The target is the ribonuclease VapC from the Bacteroidota/Chlorobiota group.

Target sequence: MSGRDVLLDTNAVLYLLGGRIQFETLPAGVFHISCITEMELLSYPKLKKTEEQAILRFLKEVDIIDLNSEVRSLAVTLRRRYSLRLPDAIIAATSIVRTAPLVTFDKRLMKIEGLQVVRLPLSTRRLI

Starting nanobody, numbered sequentially along the chain: QVQLQESGGGSVQPGGSLTLSCAASGYGYLNLLMGWFRQAPGKENEGVAAITLFDGSTTYADSVKGRFTISRDNAKDTVYLRMNSLKPEDTAIYYCASKRANLKRGEPSDYWGQGTQVTVSS

Predicted structure:
Amino acid sequence: MSGRDVLLDTNAVLYLLGGRIQFETLPAGVFHISCITEMELLSYPKLKKTEEQAILRFLKEVDIIDLNSEVRSLAVTLRRRYSLRLPDAIIAATSIVRTAPLVTFDKRLMKIEGLQVVRLPLSTRRLI
Amino acid sequence: QVQLQESGGGSVQPGGSLTLSCAASGYGYLNLLMGWFRQAPGKENEGVAAITLFDGSTTYADSVKGRFTISRDNAKDTVYLRMNSLKPEDTAIYYCASKRANLKRGEPSDYWGQGTQVTVSS
Repeated sequence: MSGRDVLLDTNAVLYLLGGRIQFETLPAGVFHISCITEMELLSYPKLKKTEEQAILRFLKEVDIIDLNSEVRSLAVTLRRRYSLRLPDAIIAATSIVRTAPLVTFDKRLMKIEGLQVVRLPLSTRRLI
Repeated sequence: QVQLQESGGGSVQPGGSLTLSCAASGYGYLNLLMGWFRQAPGKENEGVAAITLFDGSTTYADSVKGRFTISRDNAKDTVYLRMNSLKPEDTAIYYCASKRANLKRGEPSDYWGQGTQVTVSS
């Protein structure tokens, strides 16, 4: 099986770039992020130059999904039902609308009905 | 299309220094982790050092801690291994390796260089 498409939330991107996700567990499909994740990555306060460079390179290599009315409507519902921060609600709604399972480590998102979650192991400290 | 090019190997006396470099080329891939492995005659491959794309976090084999330093130049997609206080047991072929992902096609891959010989003897 060649793979499946997934959506990464913001922390999952940071773990990926930091080498914290086991290489052998990466899915073979297309990786997507919400435009909200793009904004969160680039707007982080006190972003170091080396971190910004890494983020910019990552953004060239990933598929970025913009908001539409369907995502906005579902995000409102999810935020109210699950008491989510707005970025989280948008990311979860994007995953559901686009049928792209979410790579996340946030237990609060794992409780959302209709959200498919991809669980990836985190490495502790071994990079080799 | 995707290649790792090592350089900097050679012969030195015990206590000497060498710096290896590994330049990555190719498009459409993200180098998540880059590093060095070595293989001495008659021994298994040993991981030596690795460095991450994002925060520059490093890991070293216990046998080289304090003597070897890995660093990177993100603009050039190049990693360096500075080897000081070299010992005869550091004699090996050193391979650059990269863990890569094609995020738009999604297939992760390990890539290896051709290897560069480091010889430490008097």

All structures and binding changes described here come from computation; none has been measured.

Problem: Binder Ser57, in CDR2, only grazes target Leu127. What does p.Ser57His do?

Solution: It is predicted to boost binding and becomes the baseline, the design on which further mutants are built. His57 rests against target Arg125 and Leu127 and hydrogen-bonds to the Arg125 backbone, while binder Asp55 gains a salt bridge to that arginine. The longer reach of histidine probably outweighs some contacts lost elsewhere.

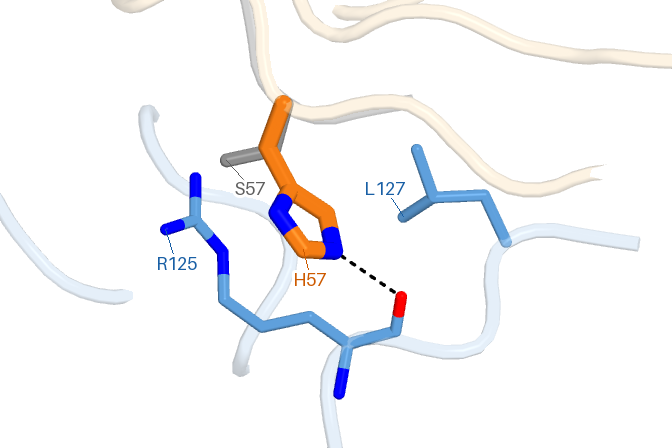
The p.Ser57His substitution, with the old side chain in gray, the new one in orange, and target Arg125 and Leu127 in blue. In every panel, a dashed line is a polar contact in that particular model; the text counts only contacts that most of the models share.

Problem: In the binder, CDR1 Leu30 touches target Arg57 and Phe58, CDR2 Phe54 sits among target Leu14, Leu17, Glu51, Ala54 and Ile55, and CDR3 Lys99 pairs with target Glu24. How does p.Leu30Val/p.Phe54Tyr/p.Lys99Gly fare?

Solution: It ranks far worse, so the baseline stands. Val30 meets target Glu61, Tyr54 loses target Leu14, and Gly99 cannot form the salt bridge. A hydroxyl in a largely hydrophobic site may be costly, as may the lost charge pair, but their effects cannot be separated.

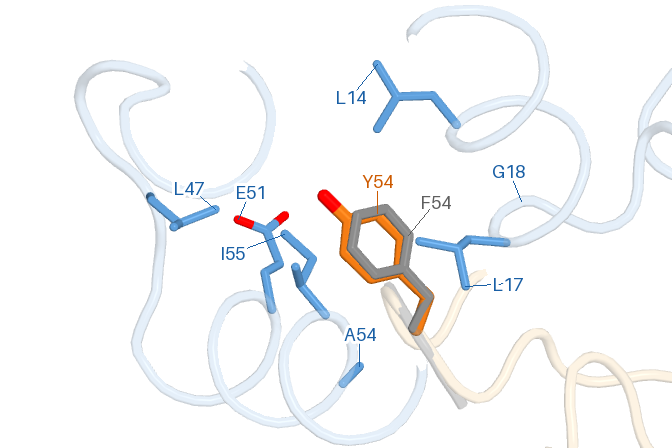
The p.Phe54Tyr site, with target residues including Leu14, Leu17, Glu51, Ala54 and Ile55.

Problem: Binder Thr52 in CDR2 lies against target Leu127, and binder Phe54 occupies the patch around target Leu17 and Ile55. What follows from p.Thr52Phe/p.Phe54Ile?

Solution: Predicted binding is greatly reduced, and the mutant is dropped. The complex cannot be modelled reliably, so no contacts are available to explain the result. Added bulk at binder position 52 and loss of the ring at 54 are both possible causes.

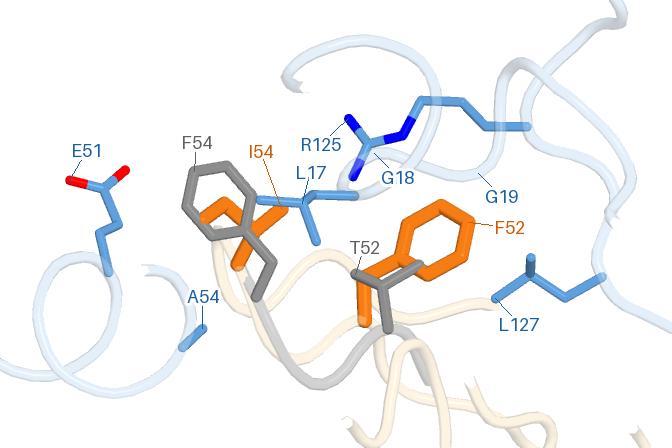
The p.Thr52Phe/p.Phe54Ile sites, with target Leu17, Gly18, Glu51, Ala54 and Leu127.

Problem: Binder Leu30 lies against target Arg57 and Phe58. What happens with p.Leu30Val alone?

Solution: This is predicted to strengthen binding and joins His57 in the baseline. Val30 contacts target Phe58 and Glu61. The backbone of binder Gly28 now hydrogen-bonds to that glutamate, and framework Asn74 bonds to the backbone of target Thr50. The shorter side chain may let the binder settle better against the target helix. Notice that the earlier triple mutant conceals this benefit.

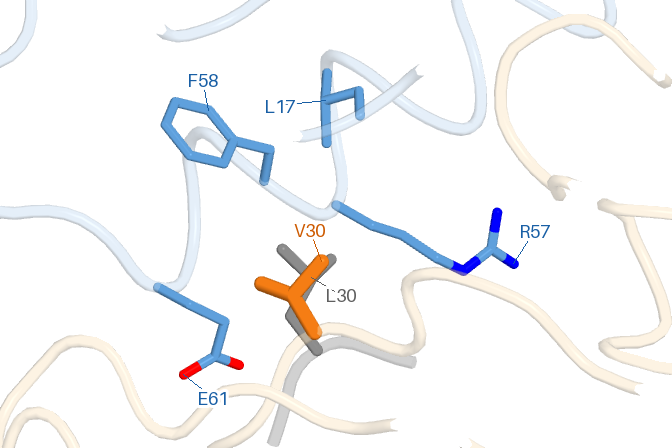
The p.Leu30Val site beside target Leu17, Arg57, Phe58 and Glu61.

Problem: Binder Ile51 in CDR2 makes only glancing contact with target Leu127. What would you expect from p.Ile51Phe?

Solution: It is predicted to diminish binding sharply and is not kept. Phe51 still hardly reaches the target, while hydrogen bonds disappear from binder Gly28 to target Glu61 and from binder Arg72 and Asn74 to target Thr50. These indirect losses suggest that the ring disturbs the nanobody's own packing.

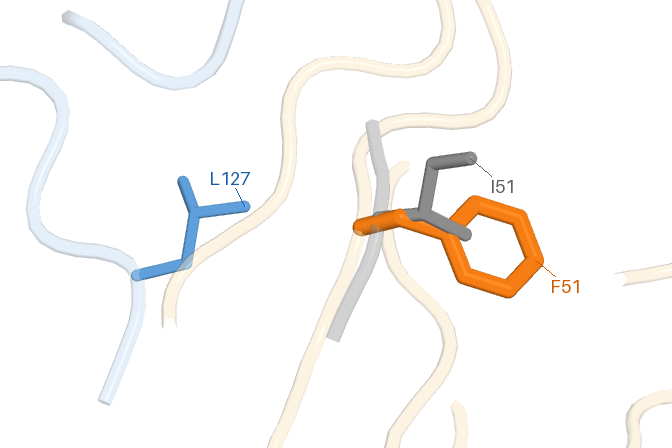
The p.Ile51Phe site with target Leu127.

Problem: Binder Leu32 in CDR1 rests on target Leu16. How does p.Leu32Tyr compare?

Solution: The mutant ranks much worse, and leucine stays. Tyr32 contacts target Phe23 in place of Leu16. A large ring with a polar tip probably fits this hydrophobic spot less well than leucine does.

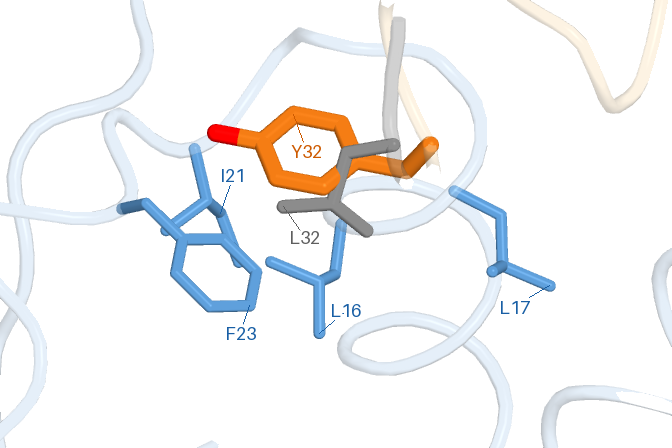
The p.Leu32Tyr site among target Leu16, Leu17, Ile21 and Phe23.

Problem: Binder Val30 touches target Phe58 and Glu61, while binder Asp55 and Lys99 form salt bridges with target Arg125 and Glu24, respectively. What comes of p.Val30Lys/p.Asp55Thr/p.Lys99Arg?

Solution: The combination is predicted to weaken binding severely and is set aside. No dependable bound arrangement emerges, so any reason is tentative. Lysine puts a charge at a hydrophobic contact and threonine removes one from a salt bridge, although arginine preserves the charge at binder position 99.

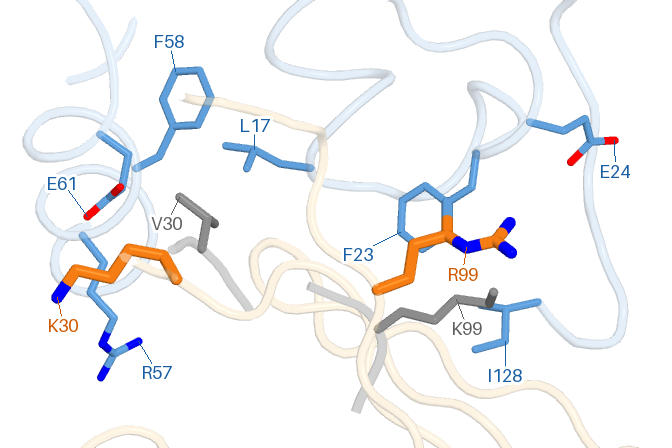
The p.Val30Lys/p.Lys99Arg sites, with target Phe23, Glu24, Arg57, Phe58 and Glu61.

Problem: Binder Asn31 in CDR1 has no lasting target contact, and binder Thr52 touches target Leu127. What is the effect of p.Asn31Pro/p.Thr52Ile?

Solution: Predicted binding is improved, and both substitutions enter the baseline. Ile52 spans target Gly18 and Leu127, while Pro31 just brushes target Arg57. Nearby, the backbone of binder Tyr29 gains a hydrogen bond to that arginine as binder Gly28 loses its bond. Isoleucine may supply useful hydrophobic surface and proline may stiffen CDR1, but neither is tested alone.

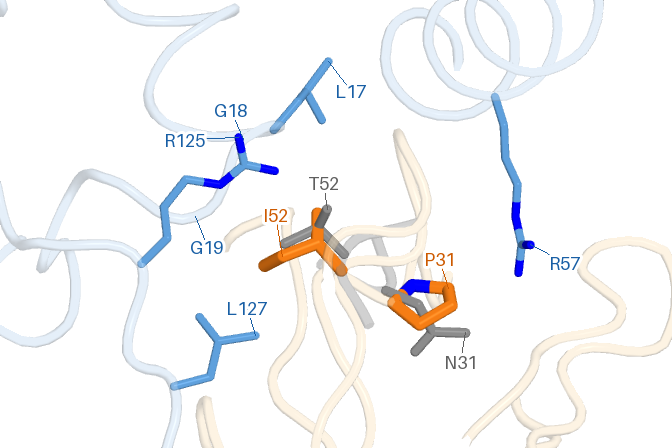
The p.Asn31Pro/p.Thr52Ile sites, with target Leu17, Gly18, Arg57 and Leu127.

Problem: In the binder's CDR3, Arg100 skims target Phe23, Ala101 touches target Phe58, and Pro108 has no consistent partner. Where does p.Arg100Ser/p.Ala101Val/p.Pro108Met rank?

Solution: It ranks better and becomes the baseline. Met108 lies across target Phe23 and Leu26, whereas Ser100 and Val101 make little or no contact. Binder Leu33 also reaches target Phe23 and binder Gly28 regains its hydrogen bond, although the salt bridge to target Glu24 is lost. Fuller hydrophobic coverage is a plausible reason, with the credit belonging to the three substitutions together.

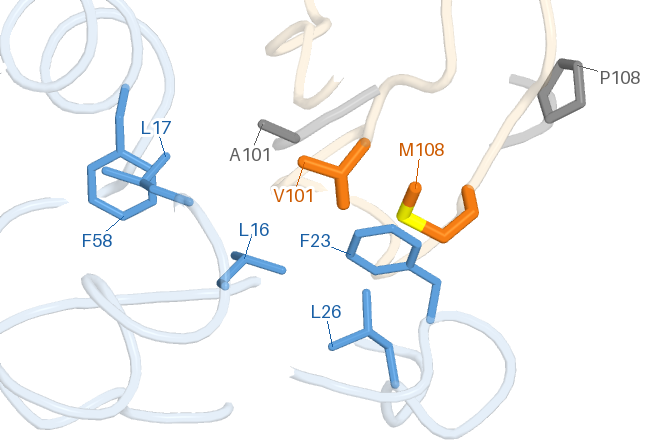
The p.Ala101Val/p.Pro108Met sites, with target Phe23, Leu26 and Phe58.

Problem: Binder Leu33 in CDR1 now contacts target Phe23 and Leu127. What does p.Leu33Ala do?

Solution: Predicted binding is essentially unchanged, and the baseline is retained. Ala33 scarcely reaches target Leu127, and binder Leu32 loses target Phe23. These contacts apparently contribute little, perhaps because other residues also cover both target side chains.

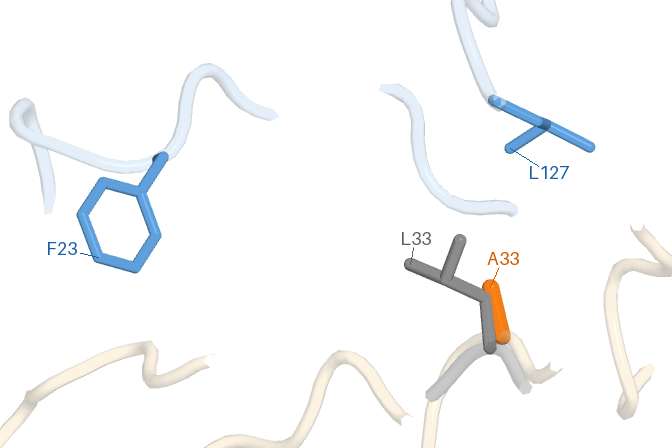
The p.Leu33Ala site with target Phe23 and Leu127.

Problem: Binder Leu32 touches target Leu16, Leu17 and Phe23, binder Ile52 touches target Gly18 and Leu127, and CDR3 Arg105 shares a backbone hydrogen bond with target Gly29. How does p.Leu32Gln/p.Ile52Phe/p.Arg105Lys fare?

Solution: It is predicted to weaken binding and is not adopted. Gln32 trades its hydrophobic contacts for a touch on target Gly19 and a hydrogen bond to the target Leu16 backbone. Phe52 reaches more target residues, and Lys105 keeps the backbone bond. Losing leucine is a likely cost, though the bulk of Phe52 could also matter.

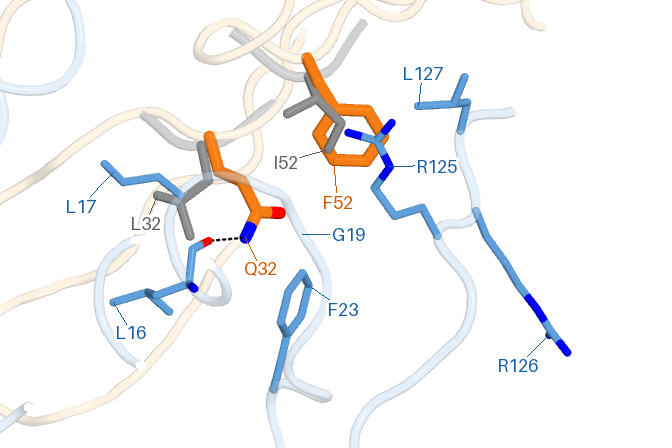
The p.Leu32Gln/p.Ile52Phe sites, with target Leu16, Gly19, Phe23, Arg125 and Leu127.

Problem: Binder Gly28 in CDR1 bonds through its backbone to target Glu61, while binder Leu32 and Phe54 cover the hydrophobic surface around target Leu17. What about p.Gly28Asn/p.Leu32Asn/p.Phe54Gln?

Solution: Predicted binding is reduced drastically, leaving the baseline in place. Asn28 keeps the backbone bond, Asn32 hydrogen-bonds to the backbone of target Leu16 and Leu17, and Gln54 loses target Leu14, Glu51 and Ile55. The new polar bonds seem unable to repay the lost hydrophobic packing.

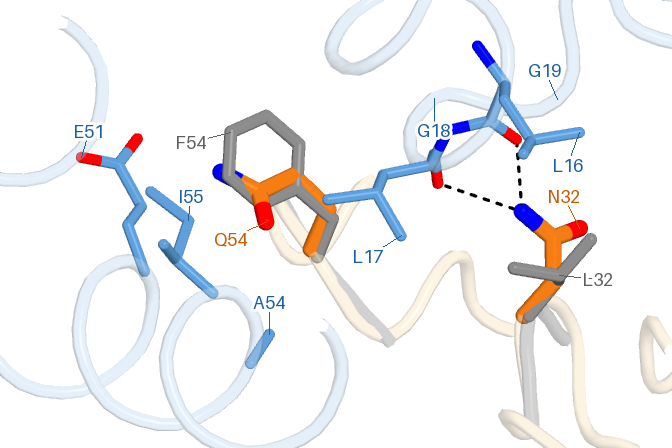
The p.Leu32Asn/p.Phe54Gln sites, with target Leu16, Leu17, Glu51, Ala54 and Ile55.

Problem: Binder Pro31 rests on target Arg57, binder His57 engages target Arg125, and binder Met108 covers target Phe23 and Leu26. What results from p.Pro31Ile/p.His57Ser/p.Met108Pro?

Solution: This mutant ranks worse and is discarded. Ile31 has no stable contact, Ser57 hydrogen-bonds to target Arg125 without packing against it, and Pro108 misses target Leu26. The decline fits the earlier advantage of histidine over serine, though all three substitutions may contribute.

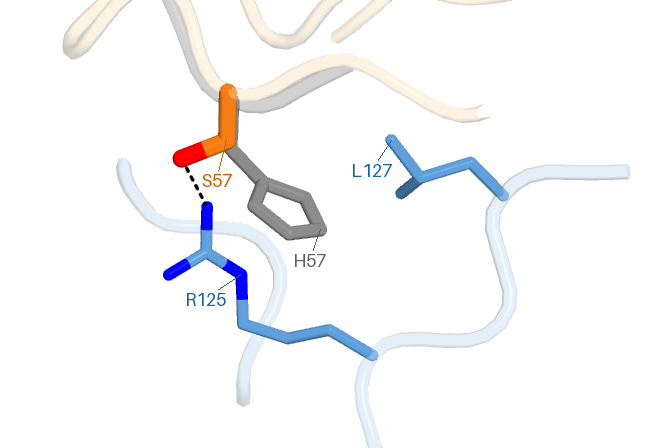
The p.His57Ser site with target Arg125 and Leu127.

Problem: Binder Tyr29 in CDR1 hydrogen-bonds through its backbone to target Arg57. How does p.Tyr29Trp compare?

Solution: It ranks about level, so tyrosine remains. Trp29 only grazes target Arg57 and Glu61, while binder Thr59 gains a hydrogen bond to the target Arg125 backbone. The larger ring appears to find no useful surface.

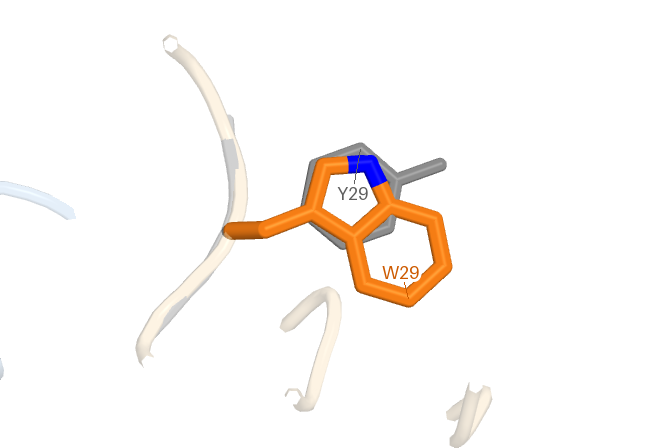
The p.Tyr29Trp site, with no target residue near enough to draw.

Problem: Binder Tyr27 in CDR1 lightly touches target Glu61, and CDR3 Arg105 and Gly106 both form backbone hydrogen bonds with target Gly29. What would you expect from p.Tyr27Thr/p.Arg105Gln/p.Gly106Tyr?

Solution: Predicted binding is about the same, and the baseline holds. Tyr106 contacts target Phe23, Leu26, Pro27, Ala28 and Phe31 and bonds to the backbone of target Glu24 and Leu26, while Thr27 remains peripheral. However, both bonds to target Gly29 vanish, and binder Leu32 and Leu33 lose some packing. Gains and losses plausibly cancel.

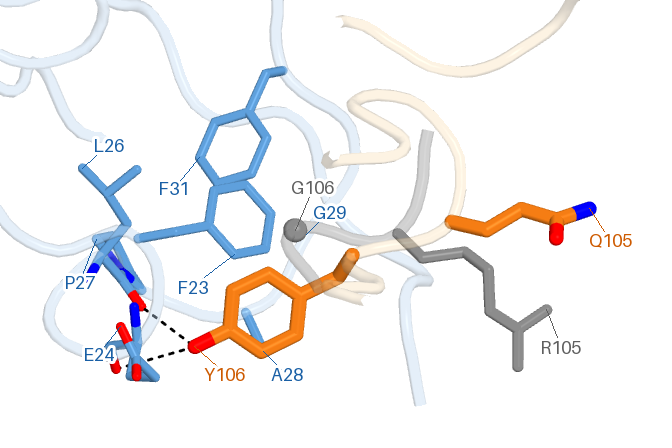
The p.Arg105Gln/p.Gly106Tyr sites, with target Phe23, Leu26, Pro27, Gly29 and Phe31.

Problem: Binder Ile51 still just brushes target Leu127. What does p.Ile51Val do?

Solution: It leaves predicted binding much as it is and is not carried forward. Val51 makes the same marginal contact. Together with the phenylalanine result, this suggests that the position accepts a branched aliphatic side chain but lacks room for a ring.

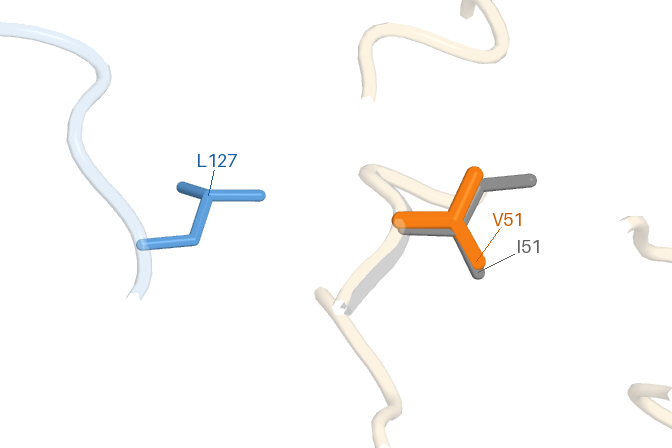
The p.Ile51Val site with target Leu127.

Problem: Return to binder Tyr29 and its backbone bond to target Arg57. What follows from p.Tyr29Ser?

Solution: The mutant ranks alongside the baseline, which stays. Ser29 preserves the hydrogen bond. Since tryptophan and serine are both tolerated, the side chain here probably matters little.

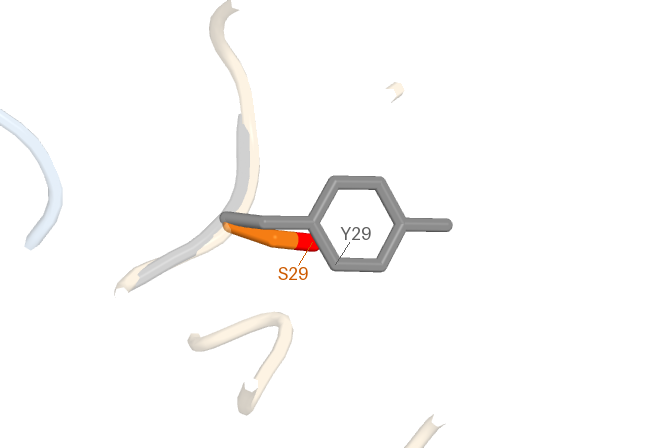
The p.Tyr29Ser site, with no target residue within drawing range.

Problem: Binder Lys104 in CDR3 skirts target Gly29, Val30, Glu61 and Asp63. How does p.Lys104Arg fare?

Solution: Predicted binding is effectively unchanged, and lysine is kept. Arg104 also makes only faint contacts and forms no salt bridge, which may explain why exchanging one positive side chain for another achieves so little.

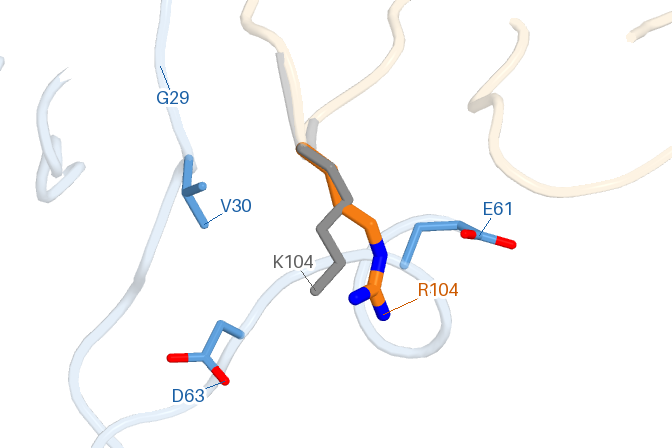
The p.Lys104Arg site near target Gly29, Val30, Glu61 and Asp63.

The best design overall carries p.Leu30Val/p.Asn31Pro/p.Thr52Ile/p.Ser57His/p.Arg100Ser/p.Ala101Val/p.Pro108Met. It ranks far better than the starting nanobody, and its interface is predicted with confidence.

Final sequence: QVQLQESGGGSVQPGGSLTLSCAASGYGYVPLLMGWFRQAPGKENEGVAAIILFDGHTTYADSVKGRFTISRDNAKDTVYLRMNSLKPEDTAIYYCASKSVNLKRGEMSDYWGQGTQVTVSS

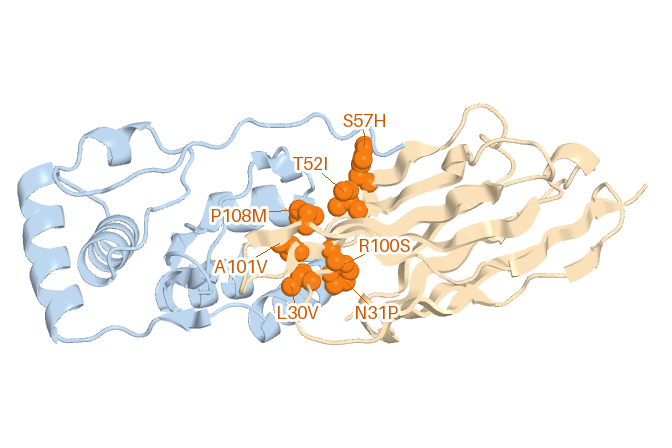
The final complex, with the target in pale blue, the binder in pale orange, and side chains that differ from the start as orange spheres.

What, then, does this target want from a binder? The predictions favor well-fitted hydrophobic side chains. Binder Phe54 fills the patch formed by target Leu14, Leu17, Ala54 and Ile55, binder Leu32 covers target Leu16, Leu17 and Phe23, and the compact binder Val30 suits target Phe58 and Glu61. Binder Ile52 against target Leu127, Met108 against target Phe23 and Leu26, and Pro31 in CDR1 are also favored, although only as parts of combined substitutions.

Around these, the favored design has polar anchors. Binder His57, beneficial on its own, joins binder Asp55 in holding target Arg125. Framework Arg72 and Asn74 bond to target Thr50, and framework Asp77 pairs with target Arg57. The CDR1 backbone bonds to target Arg57 and Glu61, and the CDR3 backbone to target Gly29 and Phe31, with binder Leu103 packing alongside.

The predictions argue against phenylalanine at binder position 51 and tyrosine at 32. Less directly, they disfavor polar residues at 32, phenylalanine at 52 and the tested replacements of Phe54, all seen only in combinations. Binder positions 29, 33 and 104 tolerate the substitutions tried but gain nothing from them. Above all, the predictions favor preserving the hydrophobic fit at binder positions 32 and 54 over trading it for extra hydrogen bonds.